The target is a four-helix bundle protein from Flavobacteriales, and the sequence used here may be one domain of it. Its site is mostly helical, combining nonpolar side chains with polar and charged ones, and includes a loop lysine.

Target sequence: MPTDEKFGLTSQMKRCAISIPSNIAEGAGRNNPKEFIHFLGIASGSCYELETQLILLSELQMKNNQDIMPTLQHLTEIQKMIYKLKSSLTSKGLESKL

The binder is a helical miniprotein of 72 residues, starting from this sequence: SAEEEAAEIARELLRRLRESASEEEEELIEKAERAIKRSPKLAALIAEVLALVMGDEDMEEYKEIFKKVKAQ

Folding the sequences together gives this model.
Amino acid sequence: MPTDEKFGLTSQMKRCAISIPSNIAEGAGRNNPKEFIHFLGIASGSCYELETQLILLSELQMKNNQDIMPTLQHLTEIQKMIYKLKSSLTSKGLESKL
Amino acid sequence: SAEEEAAEIARELLRRLRESASEEEEELIEKAERAIKRSPKLAALIAEVLALVMGDEDMEEYKEIFKKVKAQ
Repeated sequence: MPTDEKFGLTSQMKRCAISIPSNIAEGAGRNNPKEFIHFLGIASGSCYELETQLILLSELQMKNNQDIMPTLQHLTEIQKMIYKLKSSLTSKGLESKL
Repeated sequence: SAEEEAAEIARELLRRLRESASEEEEELIEKAERAIKRSPKLAALIAEVLALVMGDEDMEEYKEIFKKVKAQ
């Protein structure tokens, strides 16, 4: 019965999944490295929340680990991409000020 | 391509989610739709997560597409 999950884990996962790309797009649209870094930070936070929620799906036996693992691996790749992009933006910002 | 199929799945699932979205959620969905056009990896992530939580029947159909995207 998915009704109980409407206000819990499933709803939170939908929001995190949307928030990640939304904040990346918002930051990119600003054409400002400091603002982009800020929105990438928000997207990174949503990644960590989604990671916890995916693990929780398996621990609560709502989905088996085999269904979860590919998504966790994909999420890890996205987290690495965000980190690299933030690092690049930080380096350019520092070089410009120096 | 598998990336285009994942993007189409993401757009369809976002469209379905939008039908019951609040005004705040609609704004996030619009931004996500823009991001999907620019990043196949983000499109696949959205598709995977939404398919996982929205229904088992849809999830099984989409699993093969997601596997192909990740094989790249």

All structures, and every gain or loss in binding, are computed predictions that no measurement has checked. Each step edits the best binder so far, called the reference. Edited residues always belong to the binder, and the residues they touch belong to the target.

Step 1 changes Ala32 to Tyr and Met54 to Trp. Ala32, in helix 2, has a backbone hydrogen bond with target Ser22, while Met54, in helix 3, grazes Lys14. The predicted effect is strongly negative, and both edits are dropped. No reliable pose emerges. An aromatic ring may not fit where alanine lies so close to the target, though the tryptophan could also be responsible.

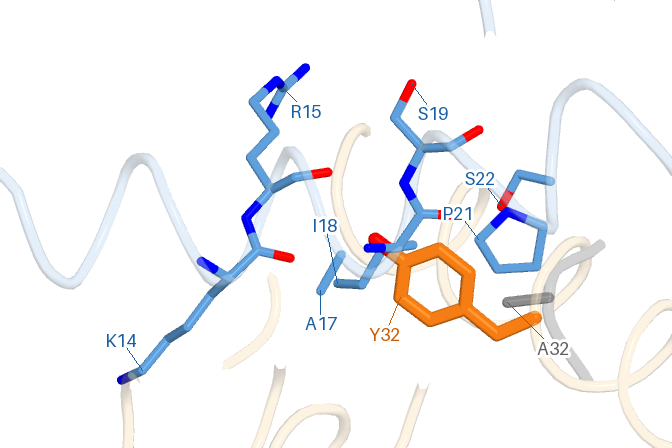
Ala32 to Tyr, overlaid on the reference pose near target Ile18, Pro21 and Ser22, with the old side chain gray, the new one orange and target residues blue. Here and below, any dashes link polar atoms that lie close in one sampled model; only those that persist from model to model count as bonds in the text.

Step 2 edits helix 3, Leu45 to Ile and Leu52 to Lys. Leu45 rests on target His74 and Leu75. Leu52 touches Leu57 and Lys63, with a backbone hydrogen bond to the latter. The predicted effect is neutral, so the reference stands. The binder nevertheless sits differently: Ile45 meets target Leu85, and Lys52 lies against His74, Glu77 and Ile78, forming a salt bridge with Glu77. The new contacts seem merely to offset the old.

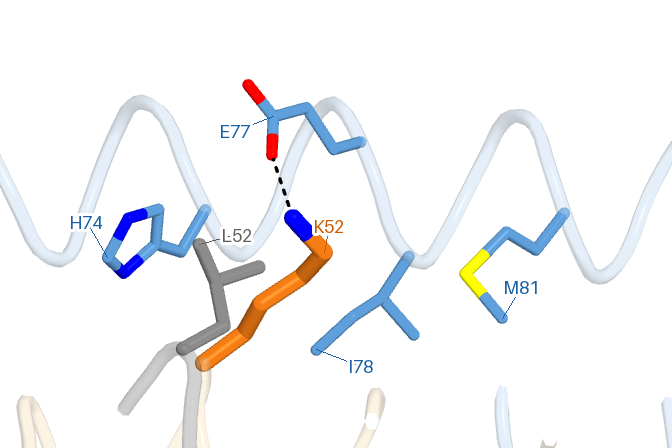
Leu52 to Lys, with the old binder overlaid on the new pose, near target His74, Glu77 and Ile78.

Step 3 pairs Leu52 to Ile with Lys70 to Phe. Leu52 lies against target Leu57 and Lys63, and Lys70, in helix 4, touches Pro70 and hydrogen-bonds to its backbone. Here the predicted effect is strongly positive, and the variant becomes the reference. Ile52 keeps the backbone bond to target Lys63 and reaches Ile68 and Thr71, while Phe70 covers His74, Glu77 and Ile78. Added nonpolar packing probably outweighs the hydrogen bonds lost at binder positions 32, 41 and 70, but neither edit can be credited alone.

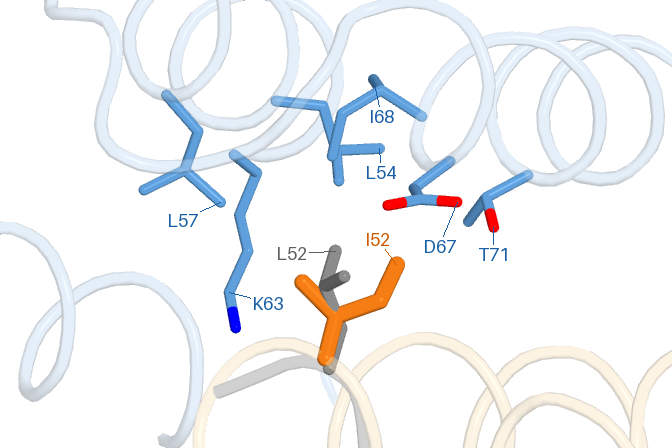
Leu52 to Ile, near target Leu57, Lys63, Ile68 and Thr71.

Step 4 makes Ser39 to Ala and Val49 to Asn. Ser39 is a loop residue with no lasting target contact, whereas Val49, in helix 3, nestles against Ala17 and Leu50. The predicted effect is negative by a wide margin, and the edits are discarded. The binder cannot be placed with confidence. Burying an amide without hydrogen-bond partners is a plausible cause, although the loop edit may contribute.

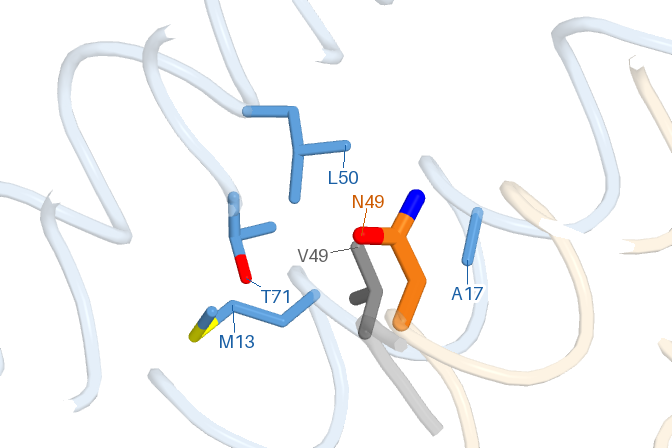
Val49 to Asn, overlaid on the reference pose near target Ala17 and Leu50.

In step 5 the edits are Ile29 to Thr and Phe66 to Met. Ile29, in helix 2, leans on target Ile18, and Phe66, in helix 4, brushes His74. The pair has a negative predicted effect and is not kept. Thr29 hardly reaches Ile18, and Met66 remains marginal at His74. The smaller, more polar threonine probably gives up useful packing, even though binder Ala32 regains its bond to Ser22.

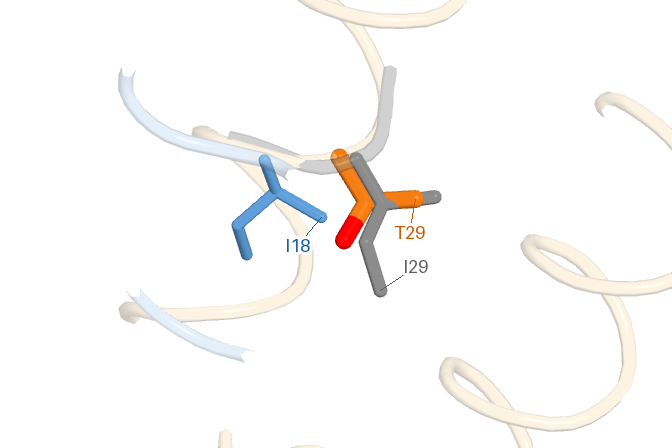
Ile29 to Thr, beside target Ile18.

Step 6 combines Leu45 to Ile with Gly55 to Asp. Leu45 now touches target Leu75 and Ile78, and Gly55, in a loop, has no steady partner. The predicted effect is negligible, leaving the reference unchanged. Ile45 adds contact with His74 and Asp55 forms a salt bridge with target Lys63, but binder Ile29 leaves Ile18. These shifts may cancel, and exposed salt bridges often contribute little.

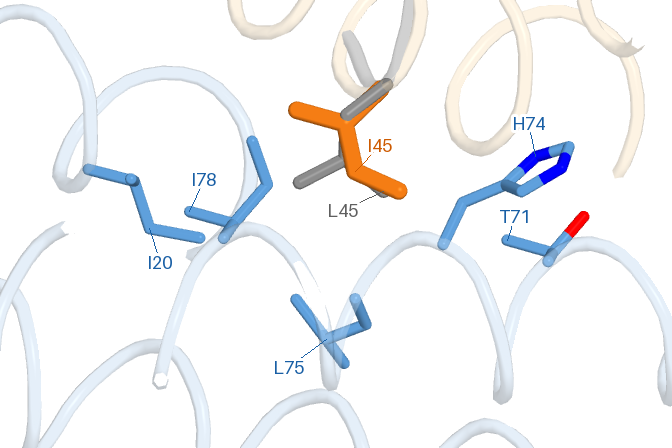
Leu45 to Ile, near target His74, Leu75 and Ile78.

Step 7 changes Glu48 to Gln and Ile52 to Leu, both in helix 3. Glu48 touches and hydrogen-bonds to target Thr71 and His74, while Ile52 sits against Lys63, Ile68 and Thr71. A large negative effect is predicted, and the variant is set aside. The pose shifts, taking Gln48 to His74, Ile78 and Met81, and Leu52 to Thr71, His74 and Leu75. Leucine branches farther from the backbone than isoleucine and may seat the helix differently, but the edits are not separated here.

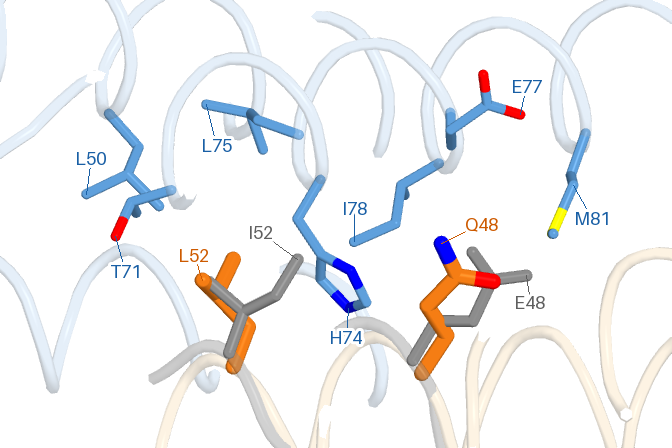
Ile52 to Leu and Glu48 to Gln, with the old binder overlaid on the new pose, near target Thr71, His74, Leu75 and Ile78.

Step 8 brings Leu28 to Glu and Phe70 to Leu. Leu28, in helix 2, contacts target Ile18, and Phe70 spans His74, Glu77 and Ile78. The predicted effect is sharply negative, so the reference stays. Glu28 gains a hydrogen bond to Ser22, but Leu70 reaches only His74, and binder Glu48 stops packing against that histidine. Leucine may be too small to replace the ring.

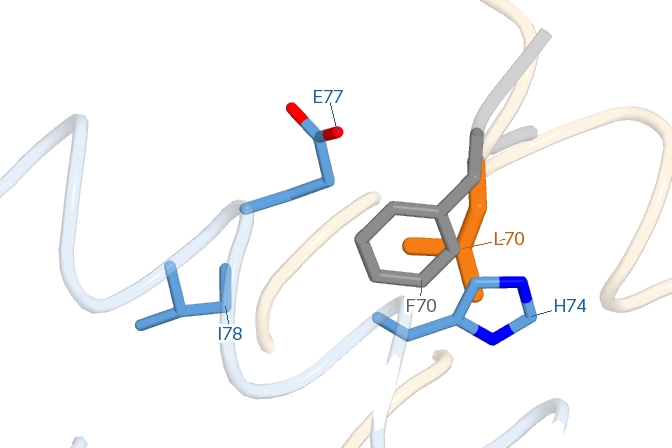
Phe70 to Leu, near target His74, Glu77 and Ile78.

Step 9 joins Leu28 to Glu with Glu48 to Gln. The old residues touch target Ile18 and the Thr71 and His74 pair, respectively. This time the predicted effect is positive, and both edits enter the reference. Glu28 hydrogen-bonds to Ser22, and Gln48 keeps the bonds to Thr71 and His74 without a charge, which may make it easier to bury. Their shares are unknown, but the result suggests that the losses in steps 7 and 8 came from Leu52 and Leu70.

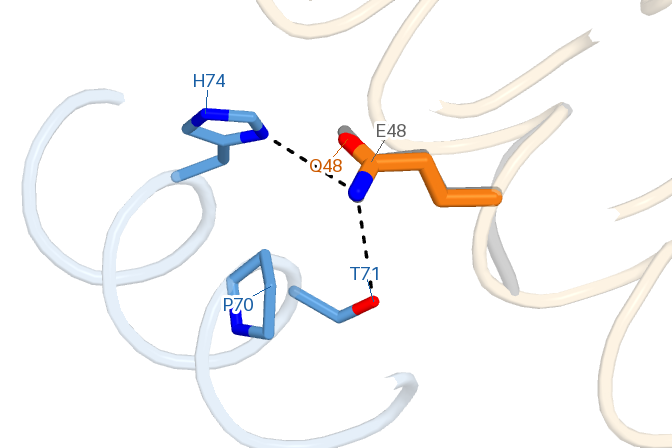
Glu48 to Gln, near target Pro70, Thr71 and His74.

Step 10 edits helix 2, Glu28 to Trp and Lys31 to Ala. Glu28 bonds to target Ser22, while Lys31 lies on Ser22 and makes a salt bridge with Glu26. The predicted effect is strongly negative, and neither edit survives. In an altered pose, Trp28 covers Ile18, Pro21 and Ser22, and Ala31 touches Ala25. Nonpolar bulk apparently does not replace the polar pairings that help position this helix.

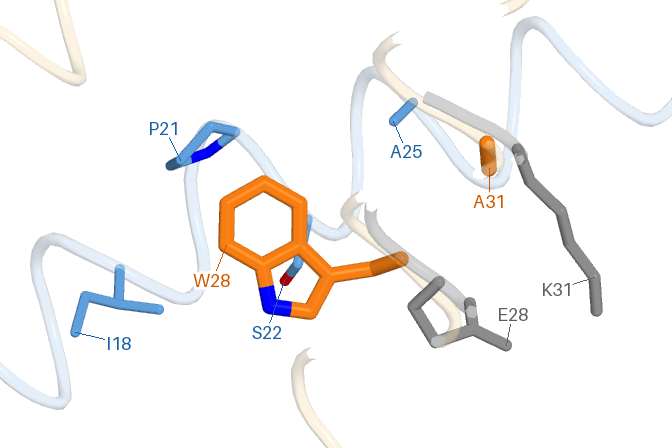
Glu28 to Trp and Lys31 to Ala, with the old binder overlaid on the new pose, near target Ile18, Pro21, Ser22 and Ala25.

Step 11 makes Ile52 to Leu and Phe70 to Leu. Ile52 currently touches target Asp67 and Thr71, and Phe70 covers His74, Glu77 and Ile78. The prediction is again a large negative effect, and the edits are dropped. Leu52 turns toward target Leu57 and Lys63, while Leu70 meets only Gln73 and His74. Binder Leu45 and Ile46 also lose packing, suggesting that the disturbance spreads along helix 3.

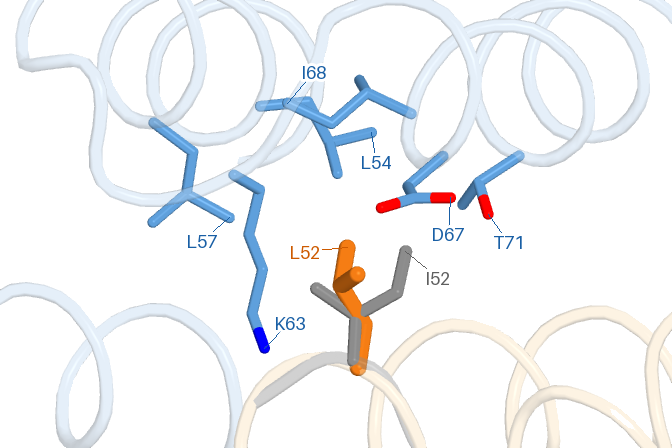
Ile52 to Leu, near target Leu57, Lys63, Asp67 and Thr71.

In step 12 the edits are Lys31 to Glu and Gln48 to Arg. Lys31 pairs with target Glu26, and Gln48 hydrogen-bonds to Thr71 and His74. Their predicted effect is heavily negative, so the reference is retained. Glu31 still touches Ser22 but loses the salt bridge, and Arg48 merely rests on Thr71. Reversing the charge near Glu26 and overshooting the hydrogen-bond partners with a longer side chain could each be costly.

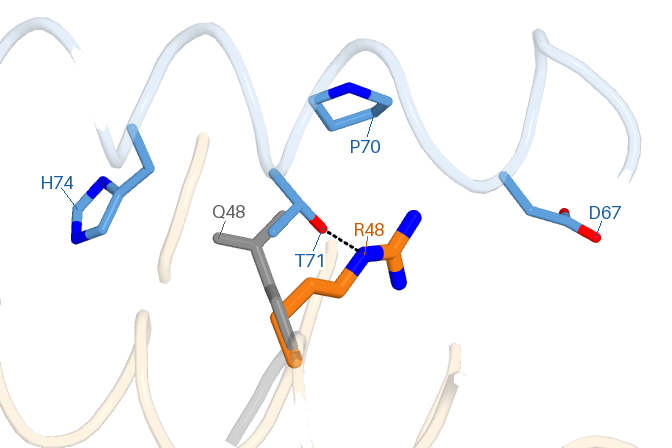
Gln48 to Arg, near target Asp67, Thr71 and His74.

Step 13 changes Ala51 to Gly and Phe70 to Leu. Ala51, in helix 3, has no steady target contact, while Phe70 lies over His74, Glu77 and Ile78. The predicted effect is strongly negative, and the pair is rejected. Neither new residue holds on to the target, and binder Gln48 loses its bond to Thr71. Glycine may loosen the helix, but the recurring losses with Leu70 point to the missing ring.

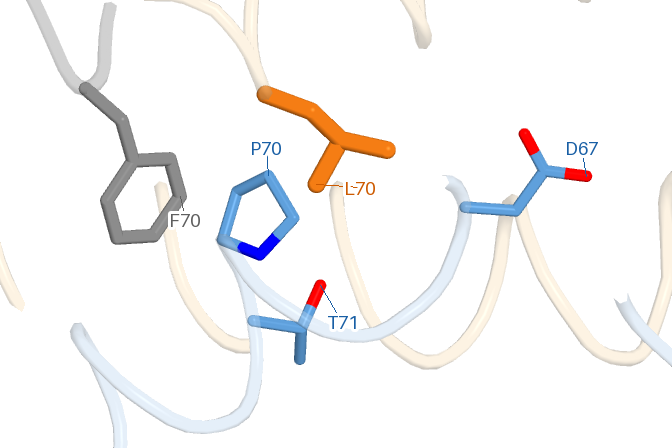
Phe70 to Leu, with the old binder overlaid on the new pose, near target Asp67, Pro70 and Thr71.

Step 14 pairs Leu17 to Val with Ile46 to Leu. Leu17, in helix 1, touches target Lys14 and Ile18, and Ile46, in helix 3, touches Ala17 and Pro21. A positive effect is predicted, and this becomes the reference. Val17 only skims Ile18, while Leu46 packs against Ala17 and Ile18. Binder Leu14 also reaches Ile18, and Glu28 gains a backbone bond to Ser22. Together the edits seem to allow a better fit around target Ile18.

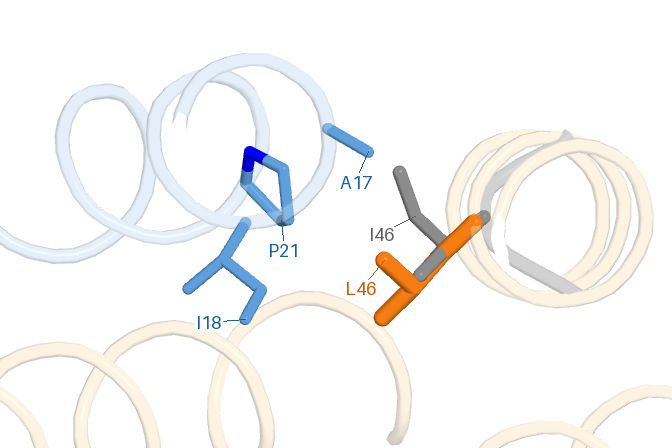
Ile46 to Leu, near target Ala17, Ile18 and Pro21.

Step 15 edits helix 3, Leu42 to Asp and Leu50 to Asp. Leu42 sits among target Pro21, Ile24 and Ile78, and binder Leu50 lies along Lys14. The predicted effect is severely negative, and the edits are abandoned. No dependable pose is found. Burying charge among nonpolar residues is the likely penalty, and aspartate also supports a helix poorly.

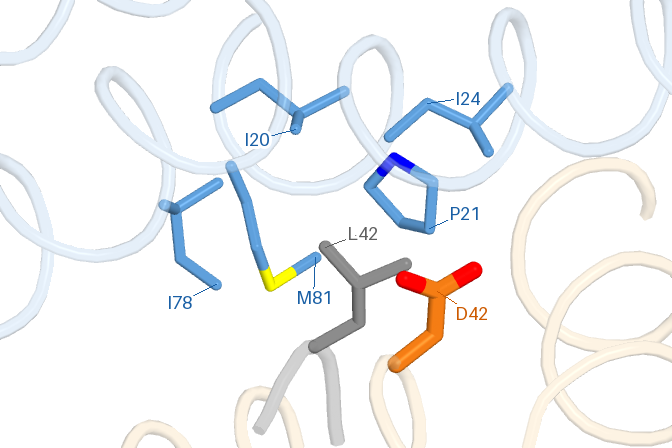
Leu42 to Asp, overlaid on the reference pose near target Pro21, Ile24 and Ile78.

Step 16 makes Val49 to Thr and Lys63 to Arg. Val49 contacts target Ala17 and Leu50, and the binder's Lys63, in helix 4, forms a salt bridge with Asp67. The predicted effect is essentially neutral, and the reference stands. Thr49 keeps valine's contacts, while Arg63 keeps the bridge and adds contact with Gln66. Threonine shares valine's branched shape, unlike the asparagine of step 4, so shape may matter more here than polarity alone.

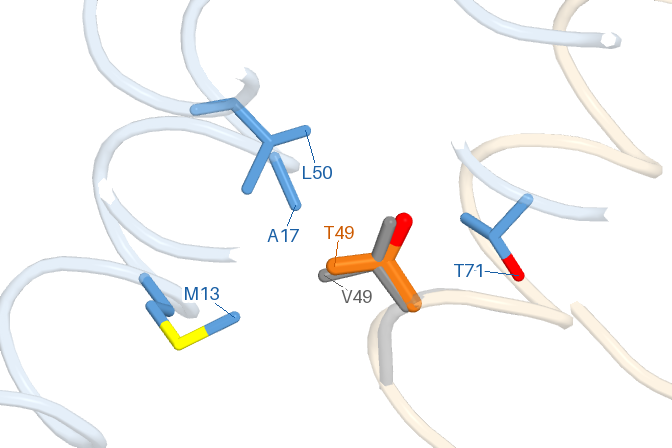
Val49 to Thr, near target Met13, Ala17 and Leu50.

Step 17 changes Leu14 to Met and Ala32 to Phe. Leu14, in helix 1, touches target Ile18, and Ala32 lies against Pro21 and Ser22. The pair has a large negative predicted effect and is discarded. The complex has no trustworthy pose. As in step 1, a ring at position 32 probably crowds the target, although neither step tests it alone.

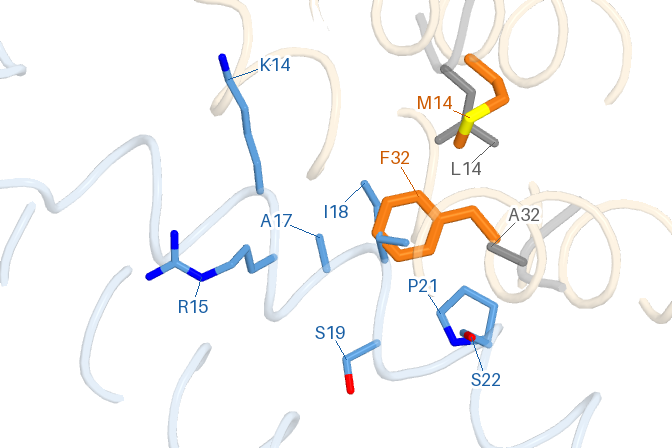
Ala32 to Phe and Leu14 to Met, overlaid on the reference pose near target Ile18, Pro21 and Ser22.

Step 18 combines Lys41 to Tyr with Leu46 to Pro, both in helix 3. Lys41 grazes target Ile78 and Met81, while Leu46 packs against Ala17 and Ile18. The predicted effect is strongly negative, and the reference stays. No convincing pose results. Proline lacks a backbone NH and probably disrupts the main binding helix, which leaves the tyrosine's own effect unknown.

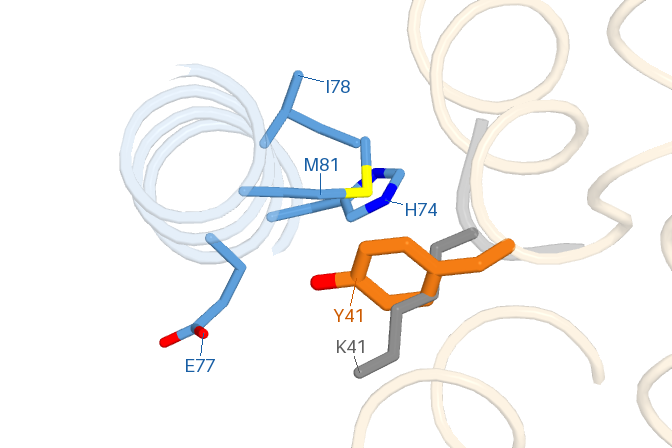
Lys41 to Tyr, near target His74, Ile78 and Met81.

The best design overall is the reference from step 14. It carries Leu17 to Val, Leu28 to Glu, Ile46 to Leu, Glu48 to Gln, Leu52 to Ile and Lys70 to Phe. Its modelled interface is confident, and its predicted binding is far better than that of the starting design.

Final sequence: SAEEEAAEIARELLRRVRESASEEEEEEIEKAERAIKRSPKLAALLAQVLAIVMGDEDMEEYKEIFKKVFAQ

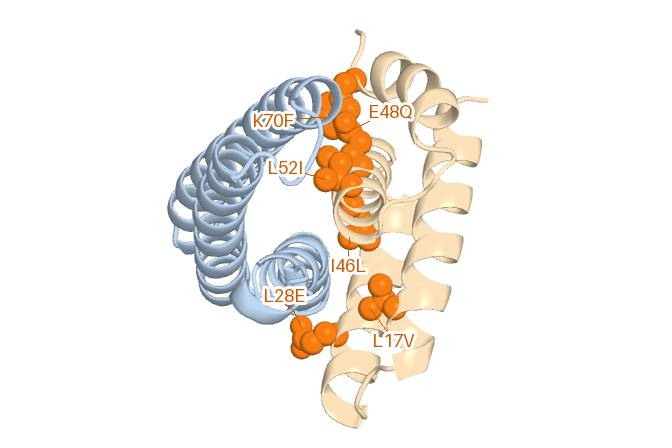
The final complex, with the target pale blue, the binder pale orange and side chains that differ from the start shown as orange spheres.

Since the edits came in pairs, each preference is an inference. The predictions favor an unbroken helix 3 with a largely nonpolar face. Binder Leu42 meets target Pro21, Ile24 and Ile78, Leu46 meets Ala17 and Ile18, and Ile52 meets Lys63, Asp67, Ile68 and Thr71. Leucine or isoleucine serves at position 45, and a small branched residue at 49. Phenylalanine at 70 covers target His74, Glu77 and Ile78, while binder Leu14 and Ile29 enclose Ile18.

Around this core, the predictions favor matched polar groups: binder Gln48 for target Thr71 and His74, Glu28 for Ser22, Lys31 for Glu26, and lysine or arginine at 63 for Asp67. They argue against aromatic bulk at binder position 32, aspartate at 42 and 50, asparagine at 49, proline within helix 3, and leucine in place of Ile52 or Phe70.